How does a small protein hold on to a surface that offers acid, base and grease within a few steps of each other? That is the chemical problem here. The target is a cupin domain-containing protein from Thermus, possibly one domain of a longer chain. Its site has acidic D19 and E21 beside basic R22 on a loop, a helical stretch running from E110 to K122, and nonpolar strand residues such as L37, I47 and V104. A binder has to answer each patch in kind.

The target reads: MAAGDFSFQPQYGKLVSYDKERFNAIPLGEGAHLKALLTAFLPGQFIPLHTPGVDLALLVLRGRGWLVVEEREIELAPGSVALVPKGTRRGIRATTKMVLFQVVAPPPKEADHAEVQRKLTKGVF

The binder is a 64-residue miniprotein, and this version is the first baseline: SDFEKIMRELERKAAALPPKERREAEAAIREFERRFGAQGDNLSDEAYAFSANIFERYGGFPNV

Backbone model:
């Protein structure tokens, strides 16, 4: 990891791109204690239900969807903010084109991503 | 197969990278194929994790 680089993007919209097969994670930078990214969804795309060992903070920049936390489904709309502590089962589904700003802490390193990758590959939330 | 899906997605992501990163990603994808290419639809957890780590290093990983 290249620690010490600072990151600045005057217009987040310039970085937004979509992937036709799965949601698109667009890294913004990683510090010693957190990683920041944009995530971009076409309608119906999702981050599958999983229980990560990192805290998540998010802000909805565009579009609408659903945040699933444990057994609750919570509607996301522009301006929505959430903090989901590590060890909490969570997933995100997009209803429309949707863009989130996300921060995870600590940065995932050597994290086992097998479950999310398996679910995305199989199309399972 | 799951292997073929992941290969297609990795190759597509790599093709969009700048030349240096593309070359590095393509080398990692070849290693993924060498190690796990015979698994088809029955990918091990190690295979899924290996491919996910390629995404993380070279083009936006889904785990958040």
């Amino acid at each position: 990891m290249a620690a010490g680089d600072f990151s600045f993007q005057p217009q987040y919209g310039k970085l937004v791109s979509y992937d036709k097969e799965r949601f698109n994670a667009i890294p913004l930078g990683e510090g010693a204690h957190l990683k920041a990214l944009l995530t971009a969804f076409l309608p119906g795309q999702f981050i599958p239900l999983h229980t990560p060992g990192v805290d998540l903070a998010l802000l909805v920049l565009r579009g609408r969807g659903w945040l699933v936390v444990e057994e609750r489904e919570i509607e996301l709309a522009p301006g929505s903010v959430a903090l989901v502590p590590k060890g909490t089962r969570r997933g995100i589904r997009a209803t429309t084109k949707m863009v989130l700003f996300q921060v995870v802490a600590p940065p995932p390193k050597e994290a086992d991503h097998a479950e999310v990758q398996r679910k995305l590959t199989k199309g399972v939330f | 197969s799951d292997f073929e899906k992941i290969m297609r997605e990795l190759e597509r992501k790599a093709a969009a990278l700048p030349p240096k990163e593309r070359r590095e990603a393509e080398a990692a994808i070849r290693e993924f194929e060498r190690r796990f290419g015979a698994q088809g639809d029955n990918l091990s957890d190690e295979a899924y994790a290996f491919s996910a780590n390629i995404f993380e290093r070279y083009g936006g990983f889904p785990n958040v």

Every structure and every ranking here comes from computation, not from a measured affinity, so whether any of these designs really binds is unknown.

At the start, the binder's helix 1 faces D19, E21, R22, T121 and K122 of the target. Its helix 3 lies along A114, Q117 and R118, and its C-terminal loop reaches H113 and the strands. What happens as side chains change?

What does K13->A, on helix 1, do to the predicted strength of the complex? It weakens it, so the baseline stays. K13 forms a salt bridge with the target's D19 and a hydrogen bond to N24; A13 has no lasting contact with the target. The likely reason is that alanine has no charge to offer an acidic residue.

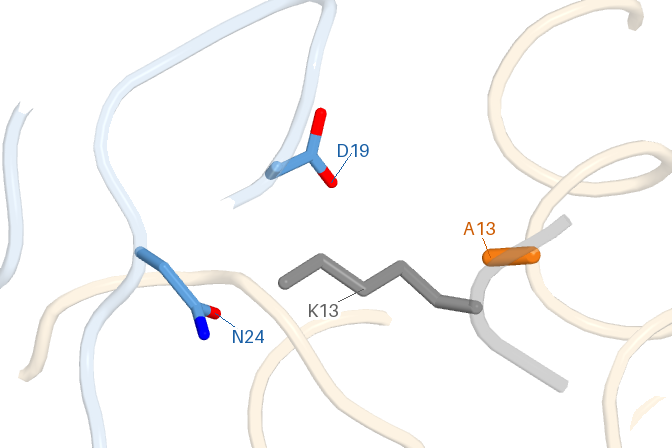
K13->A in close-up, with the old side chain gray, the new one orange, and the target's D19 and N24 blue. Dashes in these pictures mark polar contacts in a single prediction; the text goes by what most predictions agree on, which may be fewer bonds.

How should N53->R, on helix 3, rank against the baseline in predicted binding? About level, so it is not adopted. N53 only grazes the target's H113, while R53 lies against E110 and forms a salt bridge with it. That looks like a gain, yet the prediction hardly moves, and the contacts do not say why.

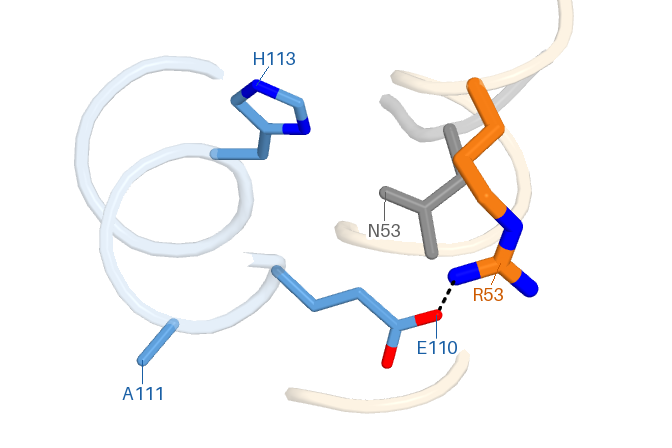
N53->R beside the target's E110, A111 and H113.

What is the binding consequence of a candidate pairing K13->R with F61->Y in the C-terminal loop? Reduced binding, by prediction, and the baseline stands. R13 keeps the salt bridge with D19 and the hydrogen bond to N24. F61 rests against H113, whereas Y61 just brushes A25. The visible loss is therefore around position 61, though the pairing leaves the blame unproven.

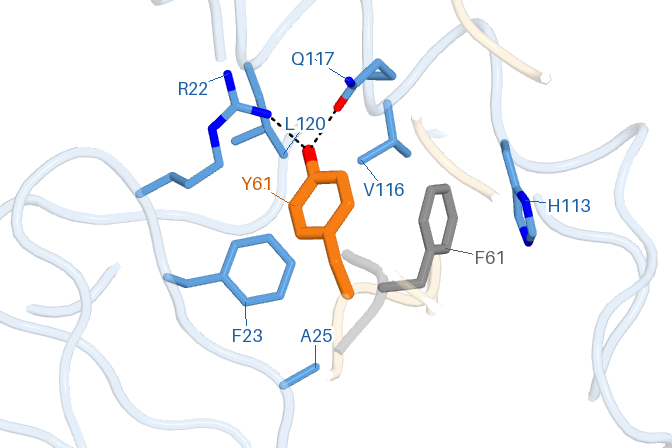
F61->Y, with the target's R22, F23, A25, H113, V116, Q117 and L120.

If E9->R on helix 1 and A49->S on helix 3 are adopted together, are they worth keeping? Yes, predicted binding improves, and this candidate becomes the baseline. E9 pairs with R22 but sits near E21, a like charge. R9 forms salt bridges with both D19 and E21, at the price of sitting near R22. S49, like A49 before it, makes only slight contact with the target. A positive charge plausibly suits the acidic pair, but the two edits are not separated.

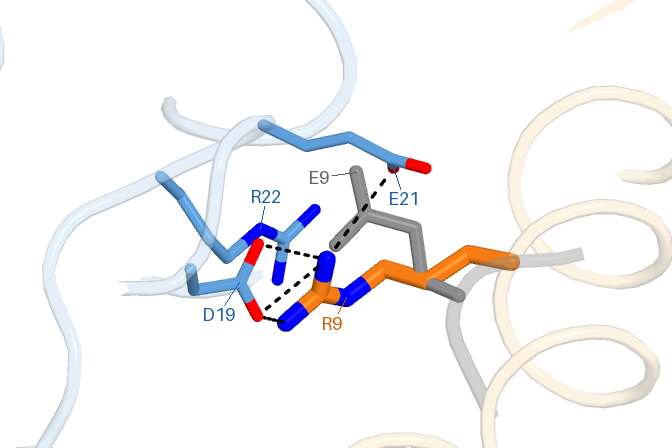
E9->R near the target's D19, E21 and R22.

A colleague thinks that R9->E with F61->Y binds more poorly than the new baseline. Do the predictions agree? They do, and the baseline holds. E9 again faces E21 with like charge and gives up the D19 salt bridge, while R12 loses its own salt bridge with E21. Y61 keeps H113 but not V116 or Q117. Lost charge pairing may contribute, but so may the change at 61.

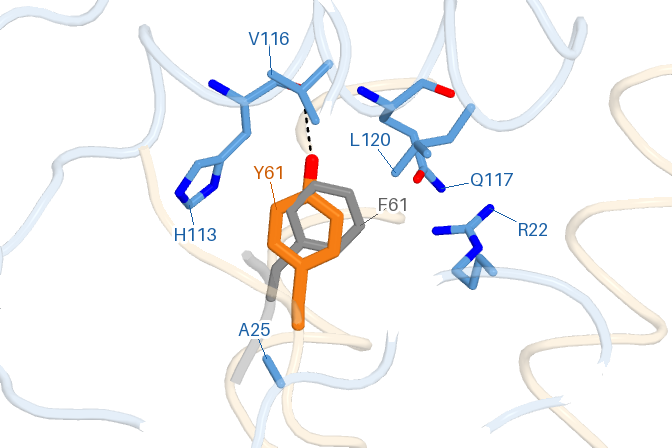
F61->Y among the target's R22, A25, H113, V116, Q117 and L120.

What do E26->Q, on helix 2, and N53->S do together to the predicted strength of the complex? Nothing notable, so the baseline is unchanged. Residue 26 has no lasting contact with the target in either form. N53 lies against E110 and hydrogen-bonds to H113; S53 keeps only the contact with E110. Small gains nearby, such as E56 hydrogen-bonding to H113, may offset that loss.

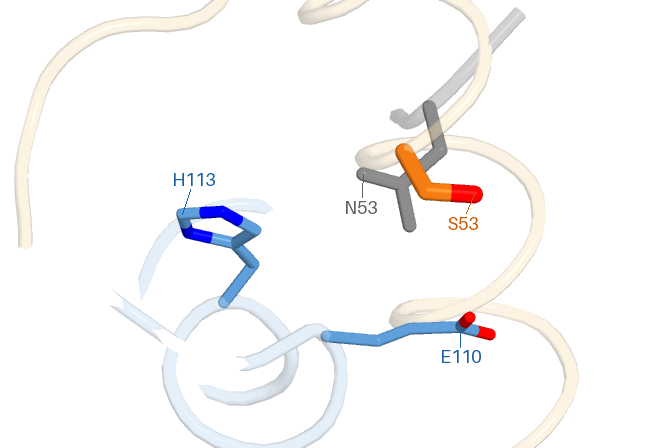
N53->S beside the target's E110 and H113.

Where does a candidate with D2->E and R9->Y, both on helix 1, rank in predicted binding? Below the baseline, which remains. E2 keeps what D2 has: contact with T121 and K122, and a salt bridge with K122. Y9 still rests against R22 but loses the salt bridges with D19 and E21. An uncharged side chain cannot replace those, which makes position 9 the likelier culprit, though not a proven one.

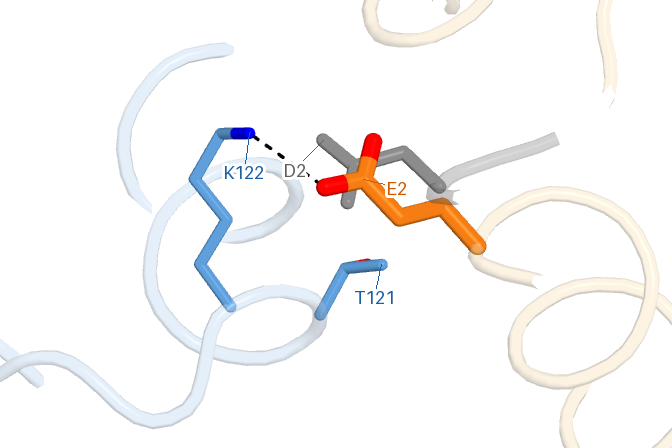
D2->E near the target's T121 and K122.

What follows for binding when Y48->W on helix 3 is joined by P62->E in the loop? Much reduced binding, by prediction; the baseline stays. Y48 lies against A114, Q117 and R118. W48 trades A114 for T121, and the neighboring S51 loses its hydrogen bond to Q117. E62 swaps contact with F23 for a salt bridge with R22. Perhaps the larger ring disturbs its surroundings, but either edit could matter.

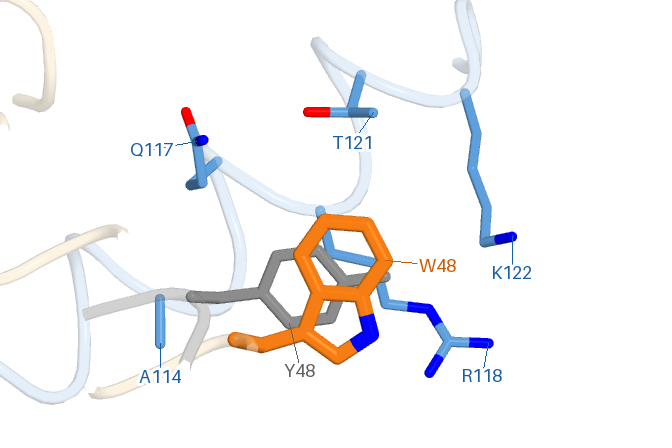
Y48->W with the target's A114, Q117, R118, T121 and K122.

Would Y58->F, on helix 3, and P62->A be worth keeping as a pair? Yes, predicted binding improves, and the pair joins the baseline. Residue 58 has no lasting contact with the target before or after. P62 rests against F23, while A62 makes only light contact with F23, A25, L37 and V116. Elsewhere, S49 gains a hydrogen bond to the backbone of A114, and N53 gains one to E110. The contacts at the edited positions do not explain the gain.

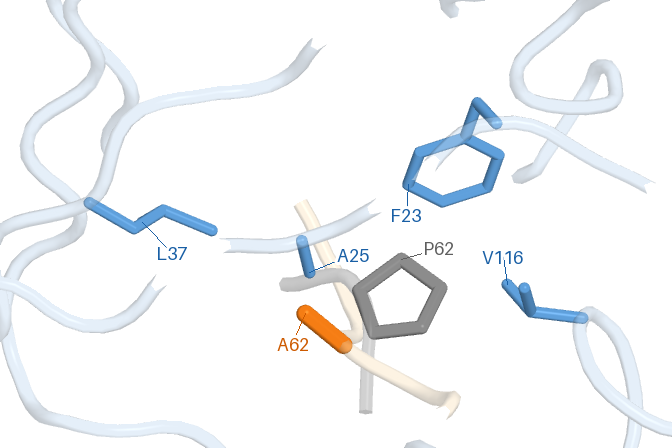
P62->A near the target's F23, A25, L37 and V116.

Is a colleague right to expect poorer binding from Y48->L with F61->W? Yes, and by a wide margin in the predictions, so the baseline stands. L48 touches the same A114, Q117 and R118 as Y48. W61 keeps V116 but loses H113, Q117 and L120, and hydrogen bonds from S49, E56 and N63 disappear too. Leucine has neither tyrosine's ring nor its hydroxyl, which may matter, but the pair cannot be untangled.

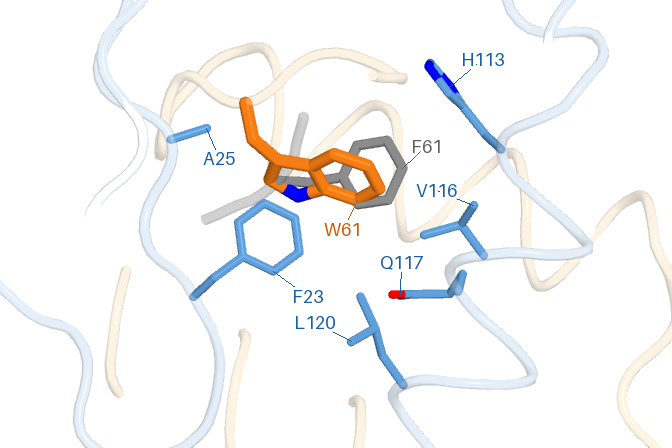
F61->W with the target's F23, A25, H113, V116, Q117 and L120.

What does V64->I, at the very end of the binder, do to the predicted strength? It weakens it, and the baseline is kept. I64 still touches L37, I47 and V104, and its backbone still hydrogen-bonds to R90, but contact with Q102 is gone. One extra carbon may be slightly too much for this spot.

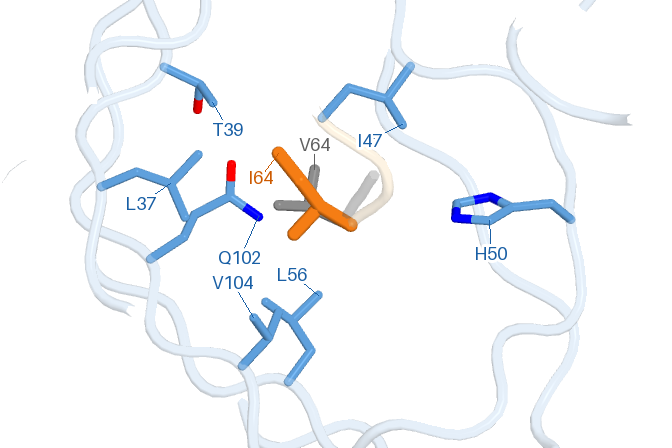
V64->I with the target's L37, T39, I47, H50, L56, Q102 and V104.

How does N53->S rank when it is made alone on the current baseline? Above it, by prediction, so S53 is carried forward. N53 hydrogen-bonds to E110 and H113; S53 keeps the bond to E110 and drops the other. One fewer hydrogen bond does not explain a gain. Recall that the same edit, paired with E26->Q on an earlier baseline, made no clear difference.

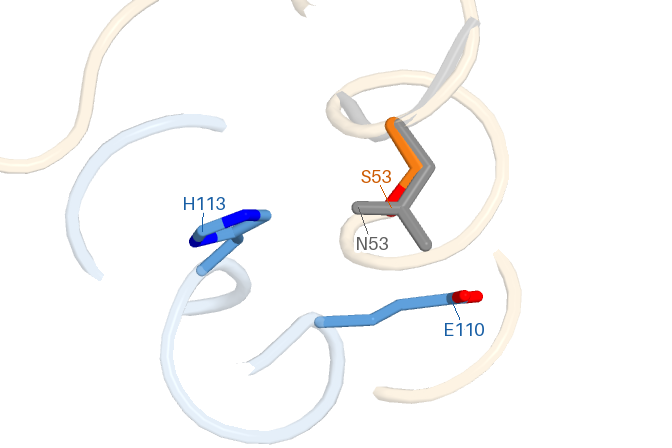
N53->S, now made alone, beside the target's E110 and H113.

What is the consequence of shortening one acid and introducing another, with E56->D on helix 3 and F61->D? Much reduced predicted binding; the baseline remains. D56 keeps the salt bridge with K35 but swaps its hydrogen bond to H113 for simple contact. D61 gains a salt bridge with R22 and loses H113, V116, Q117 and L120. A small charged group is probably a poor stand-in for a ring beside valine and leucine.

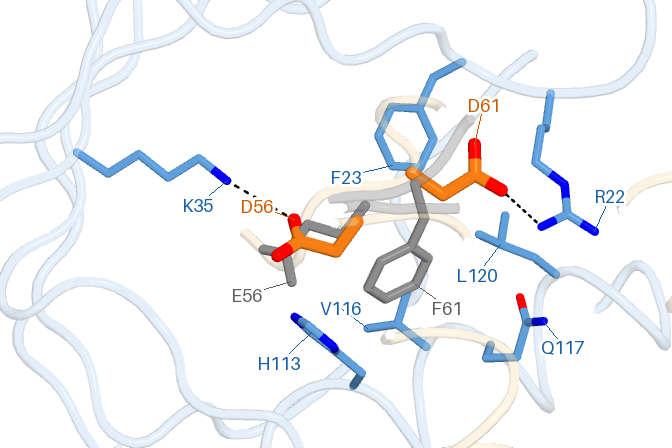
E56->D and F61->D with the target's R22, F23, K35, H113, V116, Q117 and L120.

Now R9->E and F61->Y return together on the current baseline. Are they worth adopting this time? No, predicted binding declines sharply, and the baseline stays. E9 again loses the salt bridge with D19 and meets E21 with like charge. Y61 keeps H113, V116 and L120 but not Q117, and S49 lets go of E110. The charge reversal is a reasonable suspect, still not an isolated one.

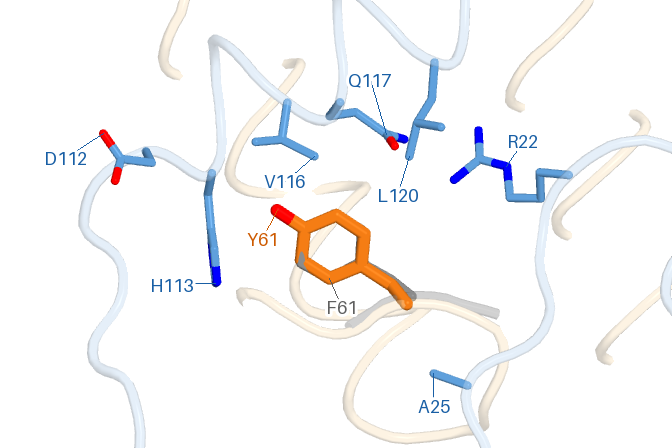
F61->Y with the target's R22, A25, D112, H113, V116, Q117 and L120.

Suppose position 9 becomes greasy instead, with R9->L alongside F61->Y. Does it bind more poorly, as a colleague thinks? Yes, according to the predictions, and the baseline holds. L9 rests against R22 but has no charge for D19 or E21. Y61 again loses Q117, so the two edits share the suspicion.

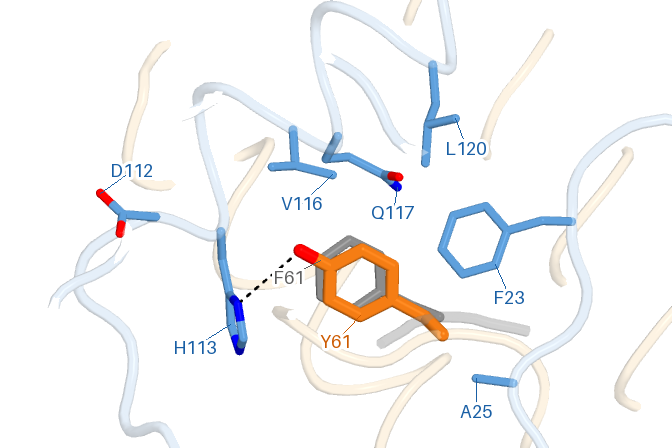
F61->Y with the target's F23, A25, D112, H113, V116, Q117 and L120.

What do K5->L, on helix 1, and Y48->Q do to the predicted strength? They weaken it severely, and the baseline is kept. L5 merely skims T121, where K5 rests firmly. Q48 touches the same A114, Q117 and R118 as Y48, and D45 even gains a salt bridge with R118. A list of neighbors is clearly not the whole story; the missing aromatic ring may be part of it.

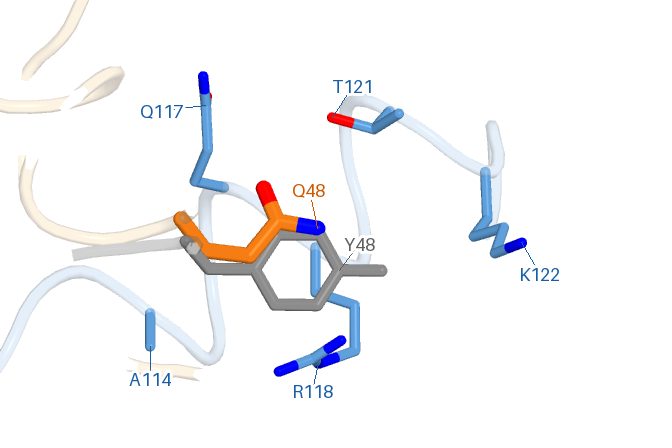
Y48->Q with the target's A114, Q117, R118, T121 and K122.

So the best design carries E9->R, A49->S, N53->S, Y58->F and P62->A, and it is predicted to bind far better than the start: SDFEKIMRRLERKAAALPPKERREAEAAIREFERRFGAQGDNLSDEAYSFSASIFERFGGFANV

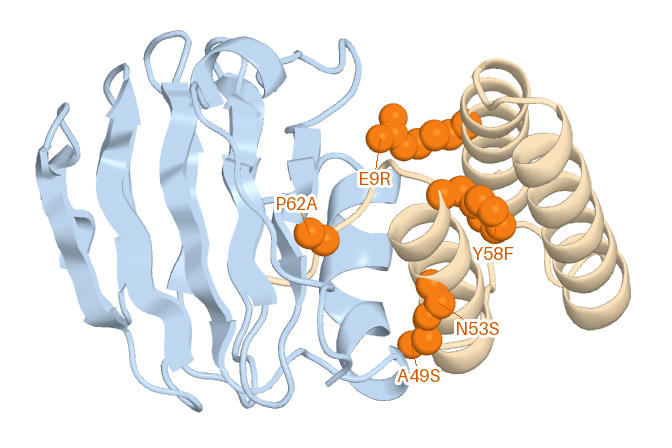
The whole final complex, with the target pale blue, the binder pale orange, and the side chains that differ from the start shown as orange spheres.

What, then, does this target want from a binder? Facing D19 and E21, the predictions favor positive charge. At position 13, losing lysine costs binding on its own; arginine there was tried only with F61->Y, so it remains open. At position 9, arginine arrives in a winning pair, and glutamate, tyrosine and leucine all appear in losing ones.

Along the helical stretch, the predictions favor tyrosine at 48: tryptophan, leucine and glutamine each come with a large loss, though always beside a second edit. Phenylalanine at 61 sits against H113, V116, Q117 and L120, and no candidate replacing it with tyrosine, tryptophan or aspartate does better, again never tested alone. Near E110, a small serine at 53 is favored in the final setting, while a charged arginine brought no clear gain earlier.

Against L37, I47 and V104, valine at 64 is favored over the bulkier isoleucine, a result that stands on its own. At 62, alanine belongs to a winning pair and glutamate to a losing one, which is a hint and no more.

What to avoid? Above all, negative charge at position 9, beside the target's acids, and casual replacement of the aromatic residues at 48 and 61. Be wary, too, of judging an edit by its new contacts alone: a fresh salt bridge did not guarantee a better prediction here.